The binder covered a largely hydrophobic, helical surface of a Desulfobacteraceae thioesterase, along with an adjoining strand and the N-terminal loop. All structures and binding effects described here were computed, and none was measured.

Target sequence: MRCKLNEKSEILIKIRNYHADNHNHVNNARYLEFFEEGSWDFLEKNPHVREMFELLIKKGIIHVVVNINCNYRNSSVVGDVLRLETELARSSARSYTWSKKVYKNDTDKPVVDAEITCVFVDSASGDVVPISEEIKAAWPELAEKMIKLNKNSHL

Starting 66-residue minibinder: DLTAEEAFEILDFFIEFAEMDEKPEKNQPAIDVLERAKEYAKEKGSISTEALKATVQRFFDLLASQ

Here is the predicted structure of the unmutated complex.
Amino acid sequence: MRCKLNEKSEILIKIRNYHADNHNHVNNARYLEFFEEGSWDFLEKNPHVREMFELLIKKGIIHVVVNINCNYRNSSVVGDVLRLETELARSSARSYTWSKKVYKNDTDKPVVDAEITCVFVDSASGDVVPISEEIKAAWPELAEKMIKLNKNSHL
Amino acid sequence: DLTAEEAFEILDFFIEFAEMDEKPEKNQPAIDVLERAKEYAKEKGSISTEALKATVQRFFDLLASQ
């Protein structure tokens, strides 16, 4: 099993009546909910990233969305099957950015694309914290968890 | 101890982390530490968990100094 930082997630979303507005089109706010589902699937497929995030949360460091850039290319309707692709696009000392791309699964027609930027915040102070410093502080514990994940993944 | 293949999975994870930066060239000294550890593990067939932890600690020390 490969334990890379950025194995791309793909999930399928069947559009149901409760996703759509009165005009049978998916409400734009629903795509934000789909993006969250995609991020959880990404973390399930990238357990080293998940362990890193969980360790930071245990230390009181939470992630907060600070920007969403979303482009609605084409509508989708009840009965469509959408393919959502999620990956990490970039990081900086204080932020990381998700790439989200949505297609109609049968035709590959683009529906939505977005970049979602998050920061880590110390929950006690409310300050944005540098991701690299927090990982550095947590590294001895994180190393043991990552080594165990690699050994278990070969079973 | 980890086999070279097991070590590469962890080392490549952190190399990729450093390469995702908006200005990844500043991270090259840190990436070089991980690449040297990969060469060591390749030559020896394995690397101890202690050496791997020390390598990744050095990597983060270098990232912080940028």

Mutations were made only in the binder, each set on the best design so far, termed the parent.

## Mutant 1

E22→Q changed a loop residue that met target R90 and shared a backbone hydrogen bond with S91; Q57→R changed a helix 3 contact with target W139. Modelling suggested that the pair hindered recognition. No reliable pose emerged, perhaps because both mutations added positive charge near the target's R90 and K136.

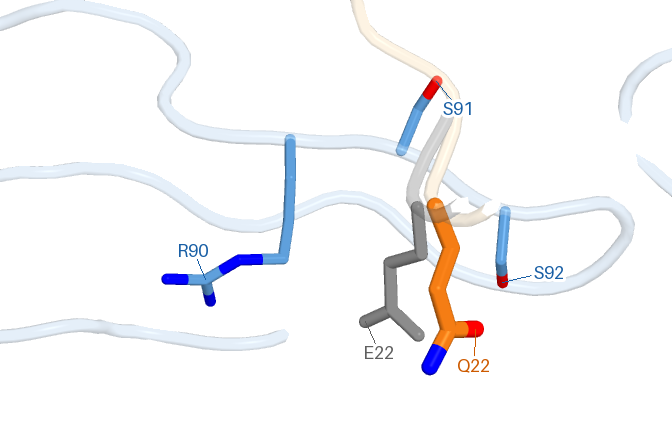
E22→Q overlaid on the parent's pose near R90, S91 and S92, with the old side chain gray, the new one orange and target residues blue. Only one of the repeated predictions is pictured each time, with dashes for its possible hydrogen bonds; only those that persist from model to model count as bonds in the text.

## Mutant 2

E6→A and M20→P altered helix 1, where E6 met target N150 and H154, and M20 met L5, L88, R90 and S91. The change was predicted to help binding, and this mutant became the parent. The pose shifted: A6 rested against N150, P20 only grazed R90 and S132, and binder F13 and F14 reached target I135. This repacking may have offset the lost contacts.

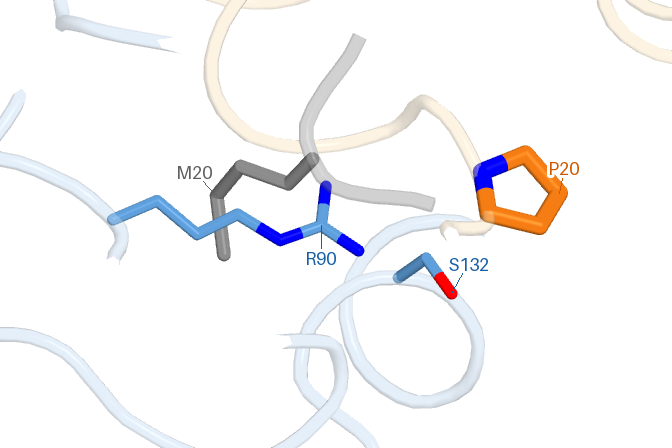
M20→P near target R90 and S132, with the old binder overlaid on the new pose.

## Mutant 3

P20→N, T49→L and F60→M replaced residues that, respectively, grazed target R90 and S132, touched I147, and lay against I135, K136 and W139. The mutant was predicted to bind much more loosely. It could not be placed reliably, leaving the cause unresolved.

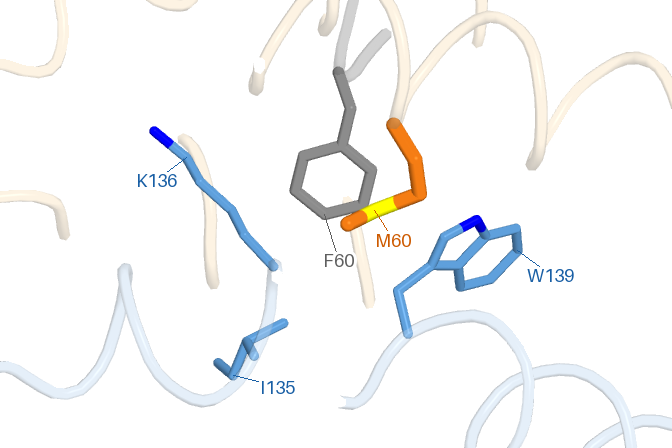
F60→M near target I135, K136 and W139.

## Mutant 4

L2→K and F17→M replaced a loop contact with target I147 and a helix 1 ring against V49, M52 and I135. The expected effect on affinity was strongly detrimental. No dependable pose was found; placing a charge beside isoleucine and removing the ring could each have weakened hydrophobic packing.

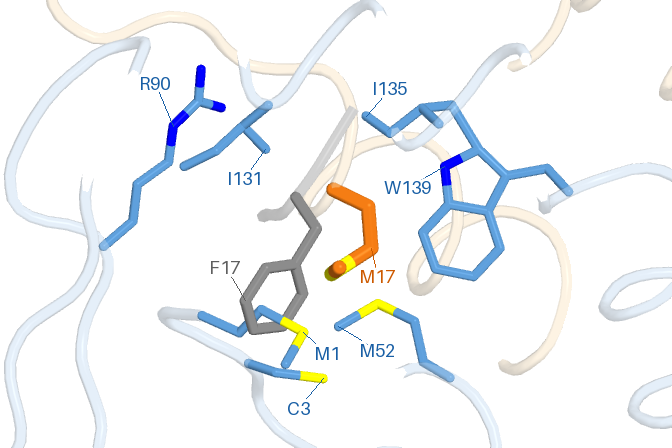
F17→M near target M52, R90, I131 and I135.

## Mutant 5

F14→W, Q57→M and F60→L changed residues that all touched target W139, with F14 also meeting I135, and F60 meeting I135 and K136. Together they raised predicted affinity and were carried forward. In a shifted pose, W14 additionally reached target L142 and M146, while M57 and L60 kept their predecessors' partners. The larger indole plausibly filled this hydrophobic patch better, although its contribution was not isolated.

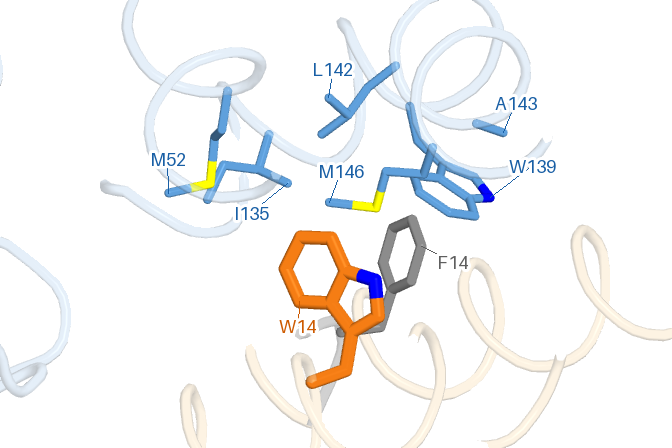
F14→W among target I135, W139, L142 and M146.

## Mutant 6

D21→Q changed a loop residue without a steady target contact, and V56→T a helix 3 residue against target W139. The model suggested that they greatly hindered recognition. Q21 hydrogen-bonded to the target's A89 backbone and touched R90, but binder F17 and P20 lost R90. T56 still met W139, where its hydroxyl may have been poorly accommodated.

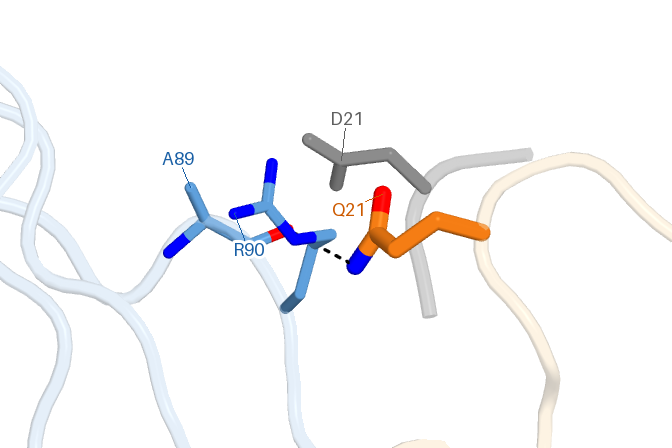
D21→Q near target A89 and R90.

## Mutant 7

E16→F, E35→D and K53→Y were combined. E16 had hydrogen-bonded to target N6, E35 had no steady partner, and K53 met W139, A143 and I147 while forming a salt bridge with E144. The change was predicted to hurt binding severely. The pose was uncertain, possibly because aromatic rings could not replace the interactions of the charged side chains.

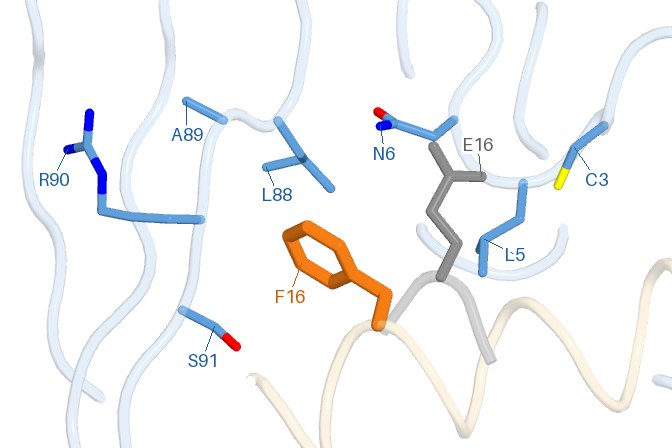
E16→F near target C3, L5, N6 and R90.

## Mutant 8

A18→R replaced a helix 1 residue grazing target R90, and K38→R a helix 2 residue without steady target contact. Much looser binding was predicted. R18 only brushed target S91, R38 found no partner, and binder F17 lost R90 and I131. A bulky cation near R90 may have disturbed this edge.

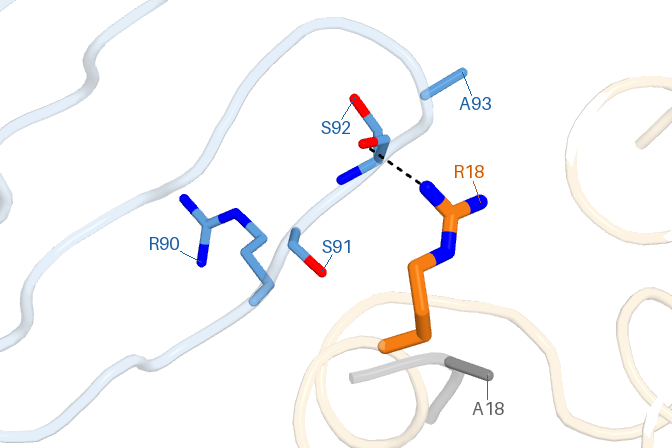
A18→R near target R90, S91 and S92.

## Mutant 9

W14→F and L60→F restored two starting residues, alongside V56→I. All three parent residues touched target W139, with W14 also spanning I135, L142 and M146. The computed effect on affinity was highly detrimental. I56 retained W139, but F14 lost I135 and L142, and F60 lost W139, suggesting that W14 and L60 fitted this patch better.

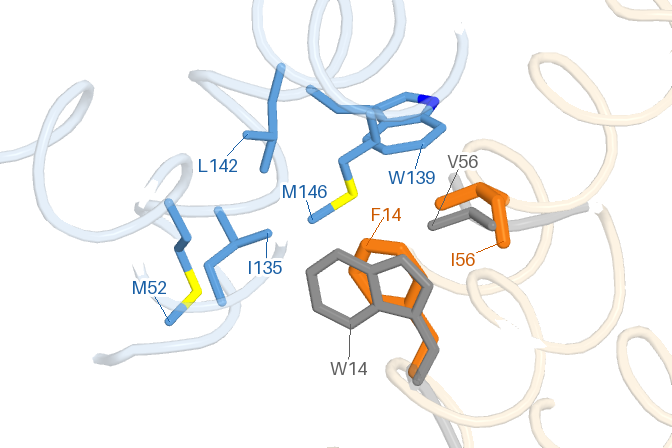
W14→F and V56→I near target I135, W139, L142 and M146.

## Mutant 10

D12→W and F17→M altered helix 1, where D12 grazed target C3 and L5, and F17 met M52, R90, I131 and I135. They sharply lowered predicted affinity. As in mutant 4, no trustworthy pose emerged, hinting that position 17 needed its ring, though F17→M was never tested alone.

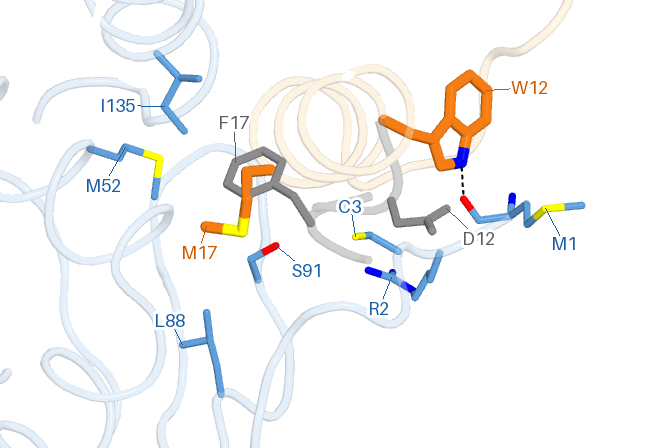
F17→M and D12→W near target R2, C3, M52 and I135.

## Mutant 11

F13→V replaced a ring nestled among target L5, H48, V49, M52 and M146. It accompanied N27→S and E35→S in helix 2, where N27 grazed target R90 and E35 had no steady partner. Modelling suggested greatly impaired recognition. The binder could not be positioned reliably; valine was probably too short to fill the pocket.

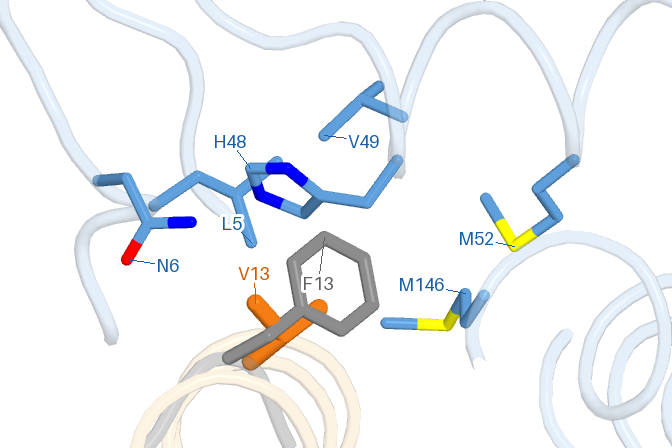
F13→V among target L5, H48, V49, M52 and M146.

## Mutant 12

E5→Y and E9→D changed helix 1 contacts with target H154 and N150, respectively, while L60→M changed a contact with I135, K136 and W139. The change was expected to hurt binding badly. No credible pose was available to explain this, although mutant 3 had also carried M60.

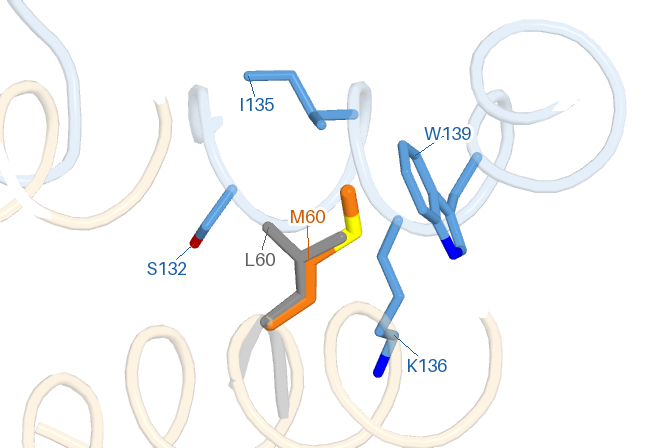
L60→M overlaid on the parent's pose near target I135, K136 and W139.

## Mutant 13

D1→A removed a glancing contact with target K151, and F13→T replaced the ring in the pocket around target V49 and M146. The mutant was predicted to bind far more loosely. Its placement was uncertain; threonine, like valine, presumably left the pocket underfilled.

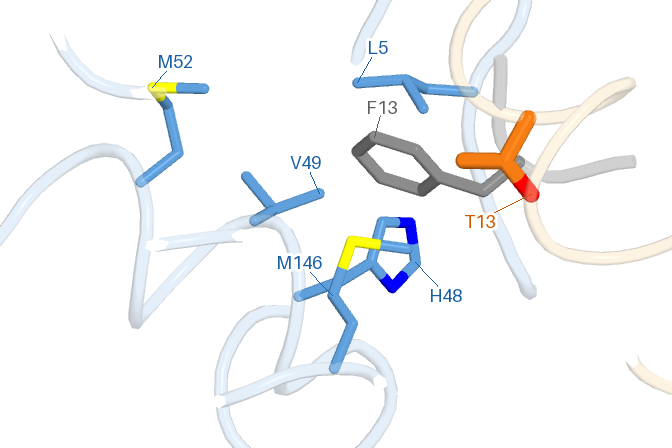
F13→T among target L5, H48, V49, M52 and M146.

## Mutant 14

P20→F, V56→Q and A64→T replaced residues that, respectively, touched target R90, rested on W139, and skimmed S132 and E133. The expected effect on affinity was strongly unfavorable. No reliable pose emerged, but mutant 6 had also made position 56 polar, suggesting a preference for a nonpolar group beside W139.

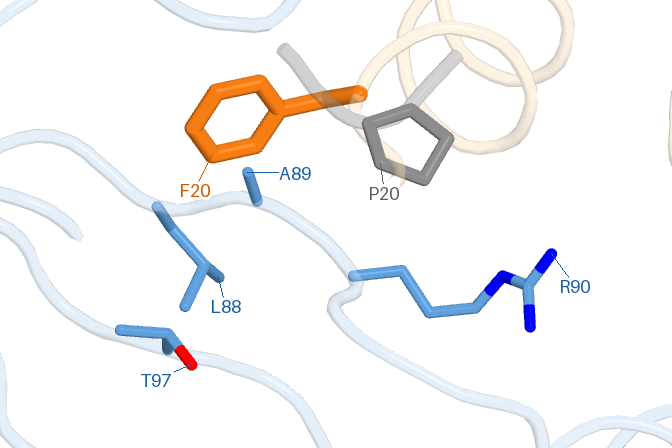
P20→F overlaid on the parent's pose near target L88, A89 and R90.

## Mutant 15

D12→N, F13→Y and L63→T changed residues that, respectively, grazed target C3 and L5, filled the pocket around V49, and touched S132. They greatly lowered predicted affinity. N12 had no steady partner and T63 only brushed S132. Y13 kept target L5 and M146 and gained N6 but lost H48, V49 and M52, perhaps because its hydroxyl did not suit the pocket.

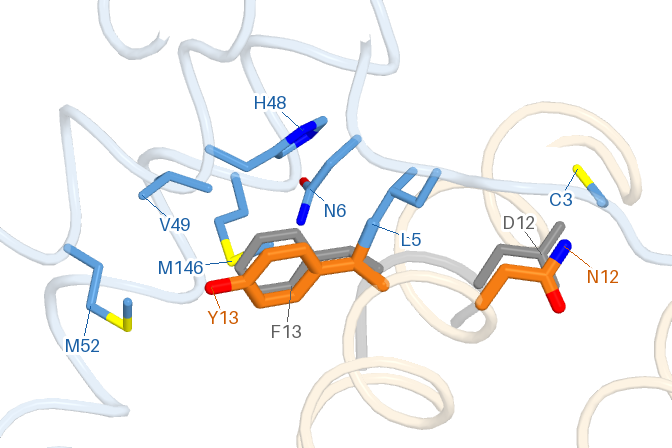
F13→Y and D12→N near target C3, L5, N6, V49 and M146.

## Mutant 16

E16→D shortened the side chain hydrogen-bonded to target N6, and P20→M restored methionine where proline touched R90. The model suggested enhanced recognition, and this mutant became the parent. D16 formed a salt bridge with target R2 and hydrogen bonds to the K4 and L5 backbone. M20 met L88 and R90, and both it and binder E22 made backbone hydrogen bonds with target S91. Since methionine had also been removed in the favorable mutant 2, its benefit may have depended on the surrounding residues.

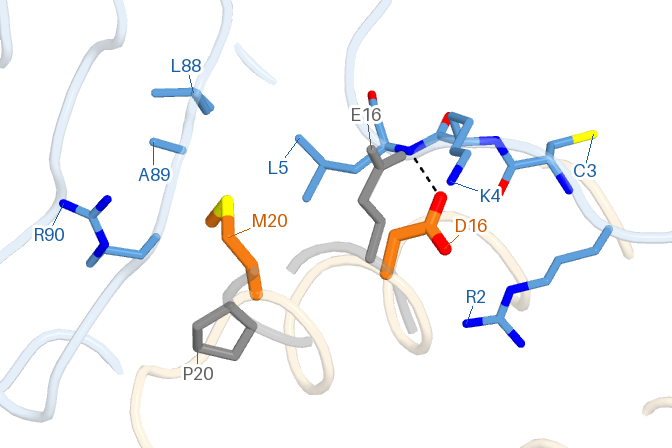
E16→D and P20→M near target R2, K4, L5, L88 and R90.

## Mutant 17

E9→D shortened a contact with target N150, and T55→D changed a helix 3 residue without a steady partner. The change was predicted to be roughly neutral for binding, and the parent was retained. D9 only grazed target H48, N150 and H154, while D55 made no steady contact. This tolerance pointed, tentatively, to E5→Y or L60→M as the cause in mutant 12.

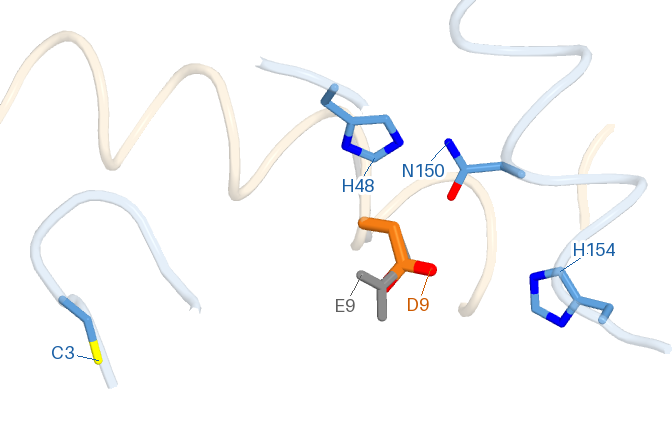
E9→D near target H48, N150 and H154.

## Final design and target preferences

Mutant 16 was the best design, carrying E6→A, F14→W, E16→D, Q57→M and F60→L relative to the start. It was predicted to bind far better than the starting binder, with a confidently modelled interface.

Final sequence: DLTAEAAFEILDFWIDFAEMDEKPEKNQPAIDVLERAKEYAKEKGSISTEALKATVMRFLDLLASQ

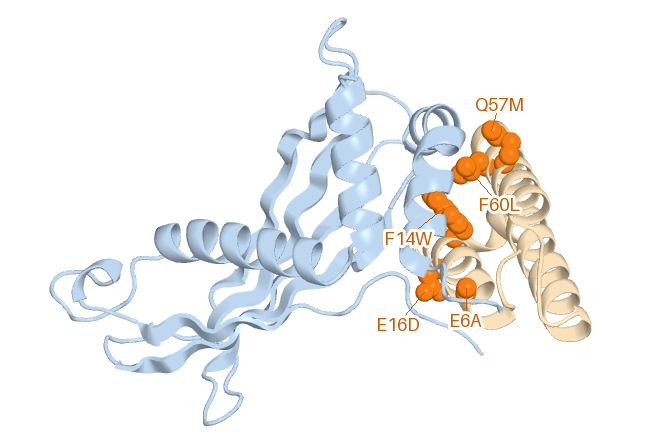
The final complex, with the target pale blue, the binder pale orange and side chains differing from the start as orange spheres.

The predictions favored an aromatic core on binder helix 1: F13 among target L5, H48, V49 and M146; W14 across I135, W139, L142 and M146; and F17 against L5, I131 and I135. From helix 3, nonpolar V56, M57 and L60 covered target W139, flanked by salt bridges from binder K53 to target E144 and from binder D61 to target K136. At the edge, they favored a short carboxylate at position 16 for target R2 and the nearby backbone, together with M20 against the target strand.

Although mutations were never tested singly, the predictions argued against small or hydroxyl-bearing residues at binder position 13, methionine at 17 or 60, polar residues at 56, and added positive charge near target R90.